Tuning a helical minibinder against a glyoxalase-like protein

The surface this binder covers on its target, a glyoxalase-like domain-containing protein, brings together the start of the chain, a loop carrying a tyrosine and an aspartate, the neighbouring helix, and a largely nonpolar stretch near the C-terminus. The binder has 78 residues and meets this surface mainly with its first two helices.

Target sequence: MLELTDPEQKIQADDVRRTAEFWSAALGLSVSEAGDGAAALFDERHTVRMTVYPEQVGRQTLSKDTPIELRAYDTQDVVAAVERLTALGAGPLVGDSYPAHPGHASLTDPAGNVVSIRSALPAKPQ

Starting binder: GAEEIRRLVARNADDYTPEELREGMDELIRMYFRRGLLNEEIARAFMEAFAPYLTPASRRRHRRLLRRLLREERRRAQ

All structures and effects here are computed, and none has been confirmed by experiment. Each step mutates the template, meaning the best design so far, and is judged against it. The starting binder is the first template.

Step 1. What does p.Arg11Leu + p.Glu27Gln + p.Arg34Phe do?

Prediction: Modelled affinity falls sharply, and the binder cannot be placed reliably. In the template, Arg11 forms salt bridges with target Asp74 and Asp77, Glu27 pairs with target Arg71, and Arg34 rests against target Glu3. Removing three complementary charges probably explains the drop, though their shares cannot be separated.

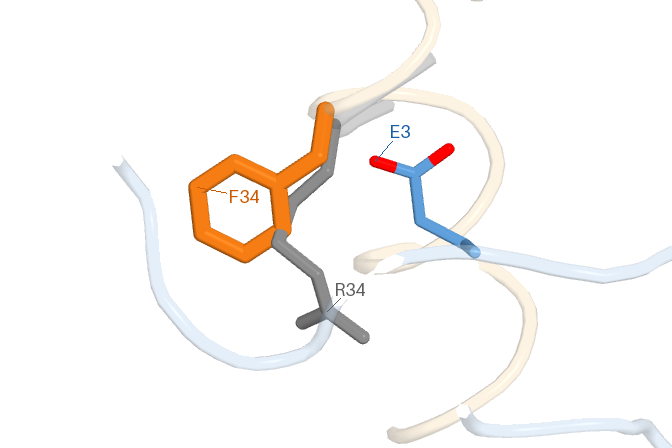
The p.Arg34Phe mutation beside target Glu3, with the old side chain gray, the new one orange and the target blue. Throughout, dashed lines are the polar contacts of just the one model drawn; the text follows the consensus of the predictions, so the two can differ.

Step 2. How does p.Leu8Tyr, in helix 1, fare?

Prediction: Computed binding is reduced. Binder Leu8 lies against target Tyr73 and Asp74, while tyrosine keeps Tyr73 and trades Asp74 for Leu121. The ring may be too bulky to sit as comfortably.

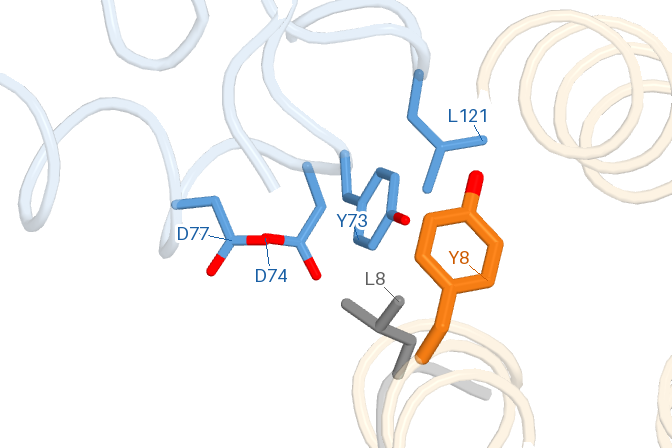
The p.Leu8Tyr mutation with target Tyr73, Asp74, Asp77 and Leu121.

Step 3. What about p.Asn12Glu, one turn along?

Prediction: There is a large fall in predicted affinity, with no dependable placement of the binder. Its Asn12 hydrogen-bonds to target Asp74 and touches Leu121. Glutamate cannot donate such a bond and brings a negative charge toward the aspartate, a likely source of repulsion.

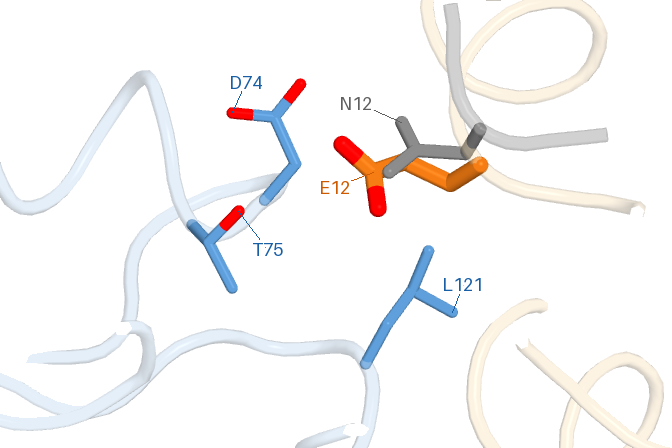
The p.Asn12Glu mutation with target Asp74, Thr75 and Leu121.

Step 4. What happens with p.Glu4Asn?

Prediction: Modelled binding is essentially unchanged, so the template stays. Early in helix 1, Glu4 leans on target Tyr73, whereas the shorter asparagine finds no lasting partner. Binder Tyr32 also loses its hydrogen bond to Tyr73, suggesting that neither contact is essential in this arrangement.

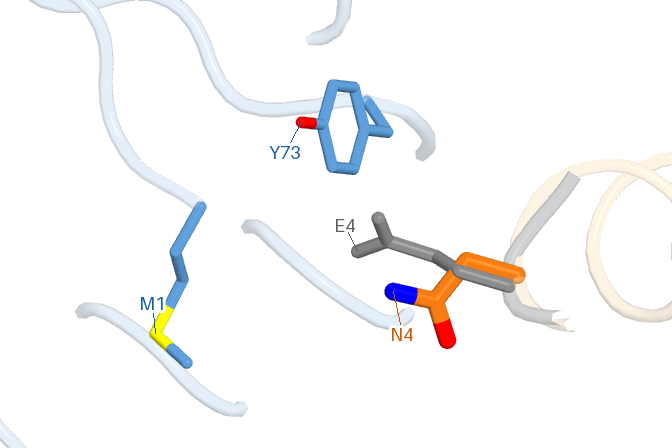
The p.Glu4Asn mutation near target Met1 and Tyr73.

Step 5. How does p.Leu8Val compare?

Prediction: Expected affinity holds about level, and the mutation is not kept. Valine retains the contact with target Tyr73 and gives up Asp74. Since tyrosine also loses Asp74, its size looks the better explanation for step 2.

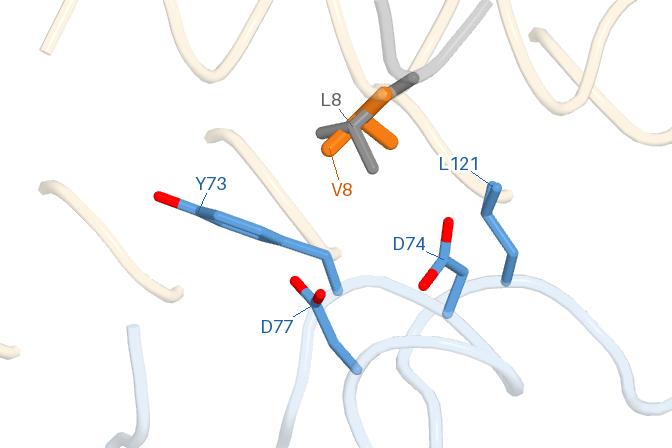
The p.Leu8Val mutation with target Tyr73, Asp74, Asp77 and Leu121.

Step 6. What follows from p.Glu20Asp, in helix 2?

Prediction: Computed binding stays much the same, and the template stands. Binder Glu20 only grazes target Pro122, so little appears to be lost when the shorter aspartate makes no persistent contact.

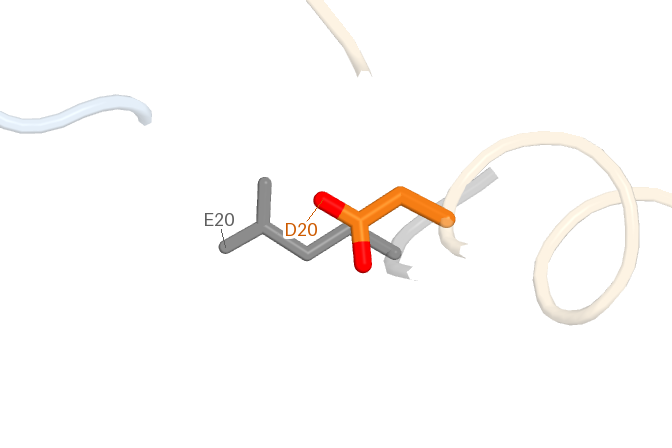
The p.Glu20Asp mutation, with no target residue near enough to draw.

Step 7. What does p.Glu4Arg + p.Tyr16Glu + p.Glu27Ser do?

Prediction: Modelled affinity falls steeply, leaving the binding position uncertain. Tyr16, in the loop after binder helix 1, normally lies across target Leu121, Pro122 and Lys124 and hydrogen-bonds to the Pro122 backbone. Glutamate is a poor substitute for that broad ring, and Ser27 cannot form a salt bridge with target Arg71. Either loss, or the charge reversal at position 4, could contribute.

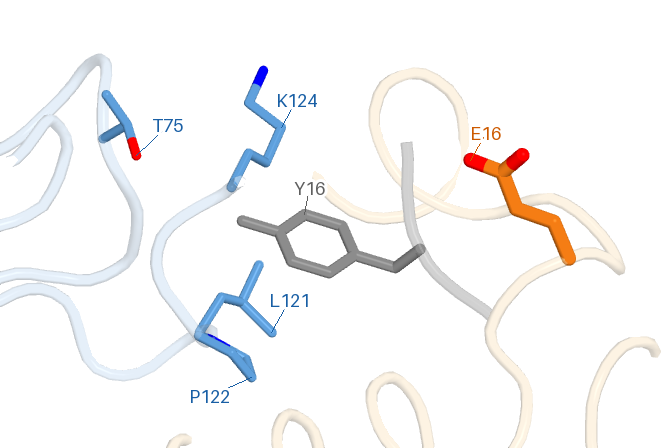
The p.Tyr16Glu mutation, overlaid on the earlier pose, with target Thr75, Leu121, Pro122 and Lys124.

Step 8. How does p.Arg35Ile, late in helix 2, fare?

Prediction: Computed binding is improved, and this becomes the template. Arg35 touches target Met1, pairs with Glu3 and hydrogen-bonds to the target's Leu27 backbone. Isoleucine instead nestles against target Glu3, Thr5 and Pro7. The binder shifts, and its Leu21 backbone gains a hydrogen bond to target Tyr73. The benefit may come from this reseating as much as from the nonpolar side chain.

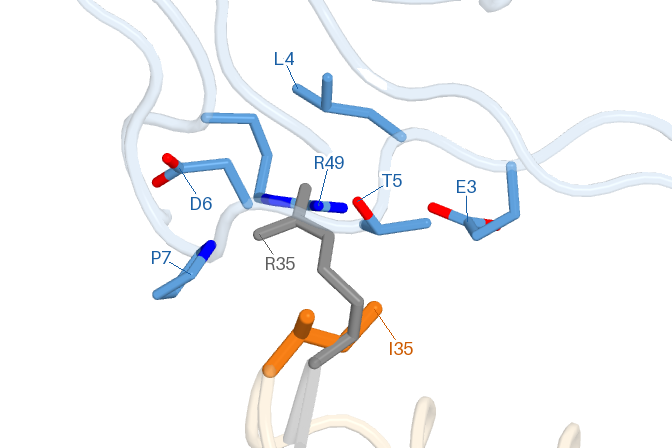
The p.Arg35Ile mutation, with the old binder overlaid on the new pose, near target Glu3, Thr5, Pro7 and Arg49.

Step 9. What about p.Leu28Met, in the middle of helix 2?

Prediction: Expected affinity rises, and Met28 joins Ile35 in the template. Methionine preserves leucine's contacts with target Met1, Tyr73 and Ala120 and adds Arg71, while binder Leu8 picks up Met1. A longer, flexible hydrophobic chain plausibly follows this surface more closely.

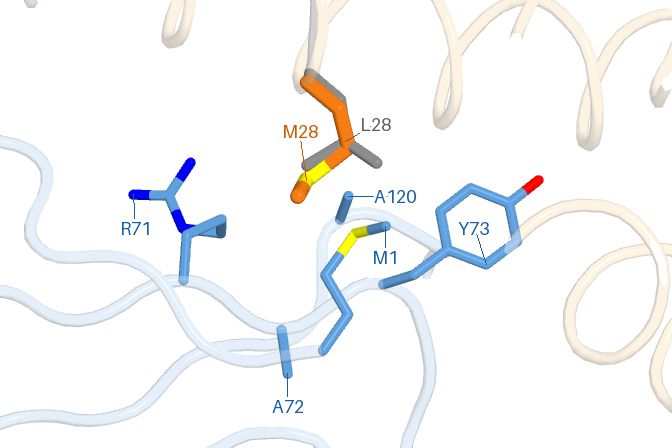
The p.Leu28Met mutation among target Met1, Arg71, Ala72, Tyr73 and Ala120.

Step 10. What happens with p.Glu4Tyr?

Prediction: Modelled binding is greatly reduced. In this template Glu4 hydrogen-bonds to the backbone of target Met1. Tyrosine exchanges that bond for one to target Asp77 while resting against Met1. The binder moves, losing the bond from its Leu21 to Tyr73 and the contact from its Met28 to Ala120, which may outweigh the local gain.

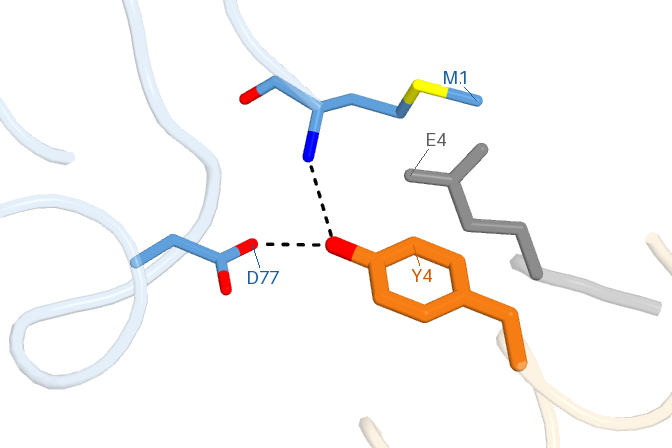
The p.Glu4Tyr mutation with target Met1 and Asp77.

Step 11. What does the reversion p.Ile35Arg do?

Prediction: Computed affinity falls, so Ile35 stays. Arginine leaves target Thr5, Pro7 and Arg49 and bonds to the backbone of target Leu27 and Gly28. The binder shifts and its Leu21 again loses the bond to Tyr73, supporting the idea that position 35 steers the overall seating.

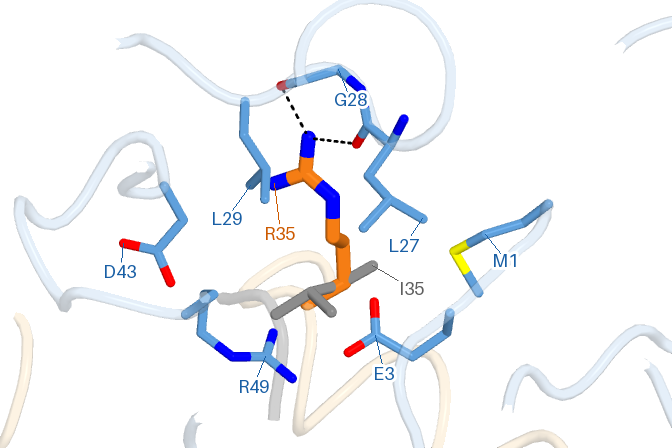
The p.Ile35Arg mutation, with the old binder overlaid on the new pose, near target Met1, Glu3, Leu27 and Gly28.

Step 12. How does p.Glu4Tyr + p.Ile35Gln + p.Phe46Met compare?

Prediction: Modelled affinity rises, and all three mutations enter the template. Tyr4 now hydrogen-bonds to both the target's Met1 backbone and Asp77. Gln35 sits against target Met1 and Glu3, while position 46, in helix 3, has no stable target contact before or after. The binder shifts, so that its Gly24 backbone replaces Leu21 in bonding to Tyr73 and its Glu27 loses the salt bridge to Arg71. No single mutation can take the credit, but the contrast with step 10 shows that the effect of Tyr4 cannot be judged apart from its companions.

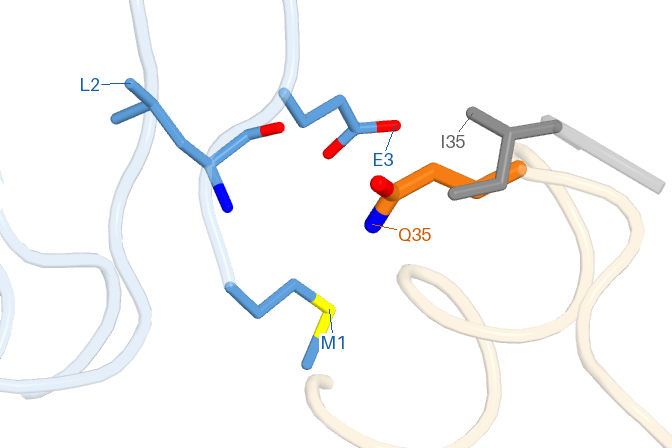
The p.Ile35Gln mutation, with the old binder overlaid on the new pose, beside target Met1, Leu2 and Glu3.

Step 13. What follows from p.Asp15Trp, at the end of helix 1?

Prediction: Expected binding is about unchanged, and Asp15 stays. The aspartate just brushes target Lys124, while tryptophan reaches Gln126. That is the target's last residue, perhaps too mobile to reward a contact.

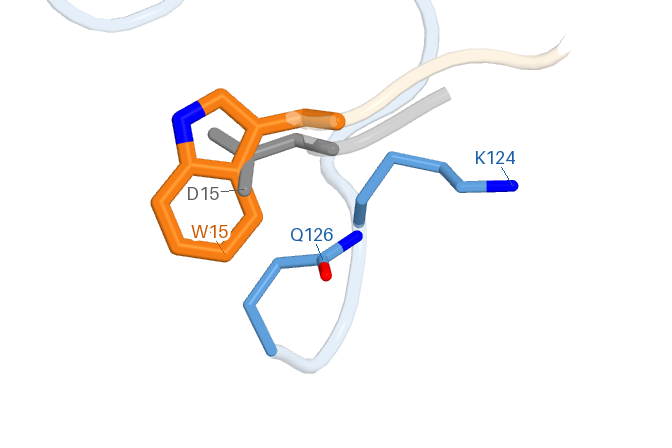
The p.Asp15Trp mutation near target Lys124 and Gln126.

Step 14. What about p.Tyr4Gln + p.Arg34Lys + p.Arg76Gln?

Prediction: The combination reduces predicted binding. Gln4 loses both of tyrosine's hydrogen bonds and hardly reaches target Met1. Lys34 maintains the salt bridge to target Glu3 and adds a bond to the Thr5 backbone, and binder Gln76, in helix 4, removes a positive charge beside target Arg45. Those two changes look benign, making position 4 the likeliest cause, though it is not isolated.

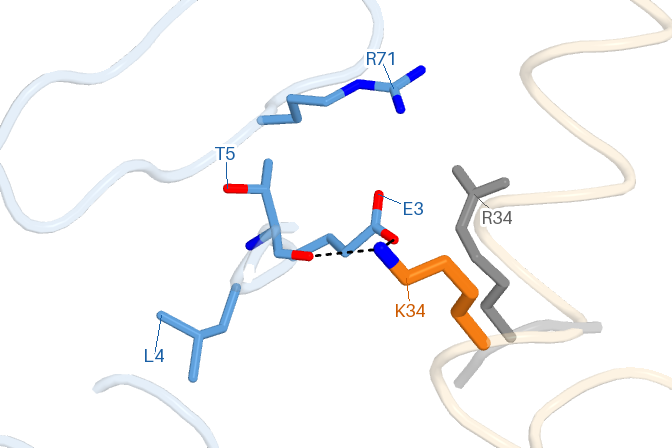
The p.Arg34Lys mutation with target Glu3, Leu4, Thr5 and Arg71.

Step 15. What does p.Leu8Val + p.Tyr32His + p.Tyr53His do?

Prediction: Computed affinity falls a long way. Locally little looks amiss: Val8 adds target Asp74 to its Tyr73 contact, His32 keeps Met1 and gains a hydrogen bond to Tyr73, and position 53 stays without a regular partner. Elsewhere, however, binder Tyr4 lets go of Met1 and Gly24 loses its bond to Tyr73. The damage may be indirect, and cannot be assigned to one mutation.

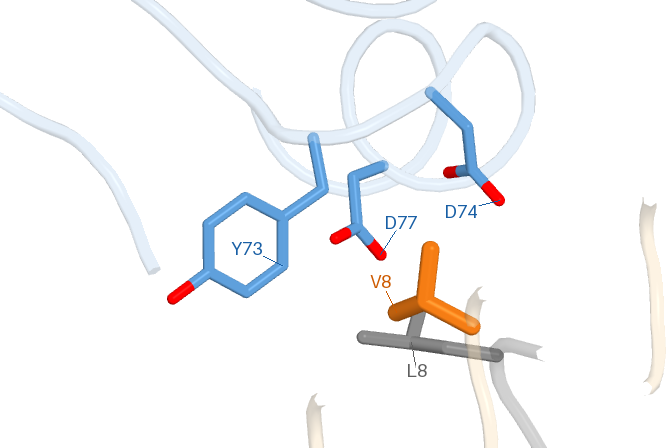
The p.Leu8Val mutation with target Tyr73, Asp74 and Asp77.

Step 16. How does p.Arg11His fare?

Prediction: Modelled binding is severely reduced, and no trustworthy complex emerges. Binder Arg11 bridges target Asp74 and Asp77 while lying against target Gln76. Histidine is shorter and mostly neutral, so it probably cannot serve both acids. This single mutation singles out Arg11 as step 1 could not.

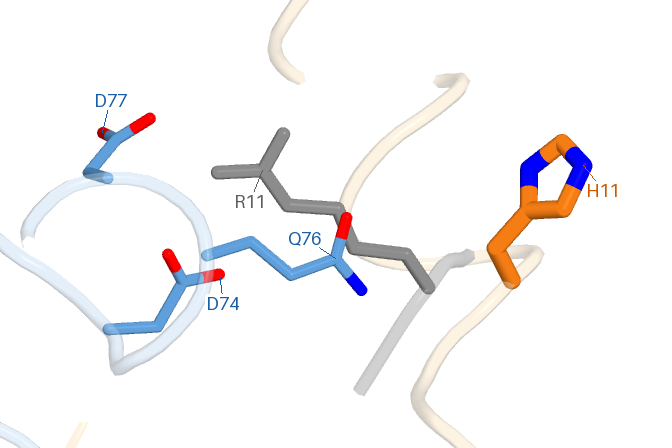
The p.Arg11His mutation, overlaid on the earlier pose, with target Asp74, Gln76 and Asp77.

Step 17. What happens with p.Phe50Trp, in helix 3?

Prediction: There is no clear change in expected affinity, and the template is retained. Either ring only skims target Tyr73, so the extra bulk apparently adds little.

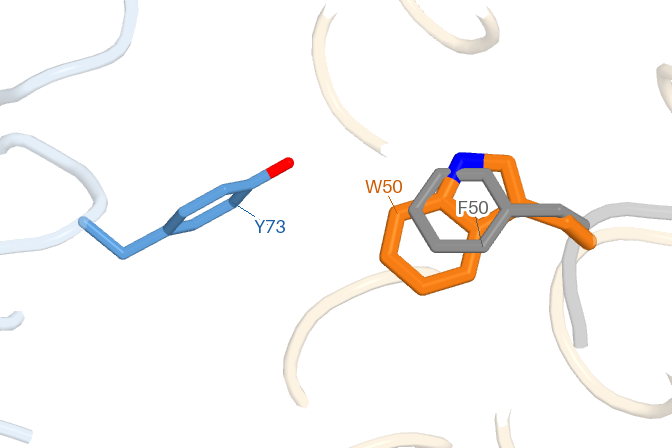
The p.Phe50Trp mutation near target Tyr73.

Step 18. How does p.Arg11Pro + p.Gly24Lys + p.Gln35Arg compare?

Prediction: Computed affinity falls heavily, and the binder's position is unresolved. Proline removes the salt bridges to target Asp74 and Asp77 and tends to break helices. Lysine adds bulk where the Gly24 backbone meets target Tyr73, and arginine replaces the glutamine beside target Met1 and Glu3. Given step 16, losing Arg11 could suffice, but the others may contribute.

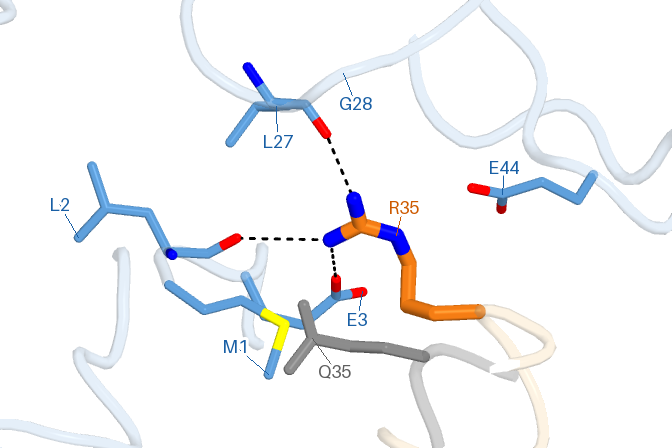
The p.Gln35Arg mutation near target Met1, Glu3, Leu27 and Glu44.

The best design overall is the template from step 12, with predicted binding far better than at the start. It carries p.Glu4Tyr + p.Leu28Met + p.Arg35Gln + p.Phe46Met, and its interface is modelled with confidence.

Final binder: GAEYIRRLVARNADDYTPEELREGMDEMIRMYFRQGLLNEEIARAMMEAFAPYLTPASRRRHRRLLRRLLREERRRAQ

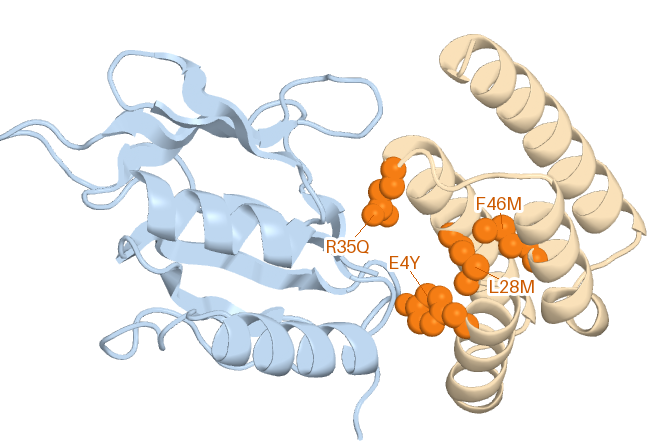
The whole final complex, with the target pale blue, the binder pale orange and side chains that differ from the start as orange spheres.

What does this target want? On binder helix 1, the predictions favor arginine at 11 to span target Asp74 and Asp77, and a neutral hydrogen-bond donor, asparagine, at 12. They prefer a modest aliphatic side chain at 8, against target Tyr73. Tyrosine at 4 is favored only in the setting where it bonds to both the target's Met1 backbone and Asp77. Binder Tyr16 covers target Leu121 and Pro122 and seems worth keeping, although it is never mutated alone.

On helix 2, the predictions favor methionine over leucine at 28, which joins binder Met31 and the Gly24 backbone around target Tyr73. At 35, near target Glu3, they favor an uncharged residue: isoleucine, or glutamine together with Tyr4 and Met46. They argue against replacing Arg11, placing an acid at 12 or crowding position 8 with a ring, and the changes tried at peripheral positions 15, 20 and 50 offer no clear predicted gain.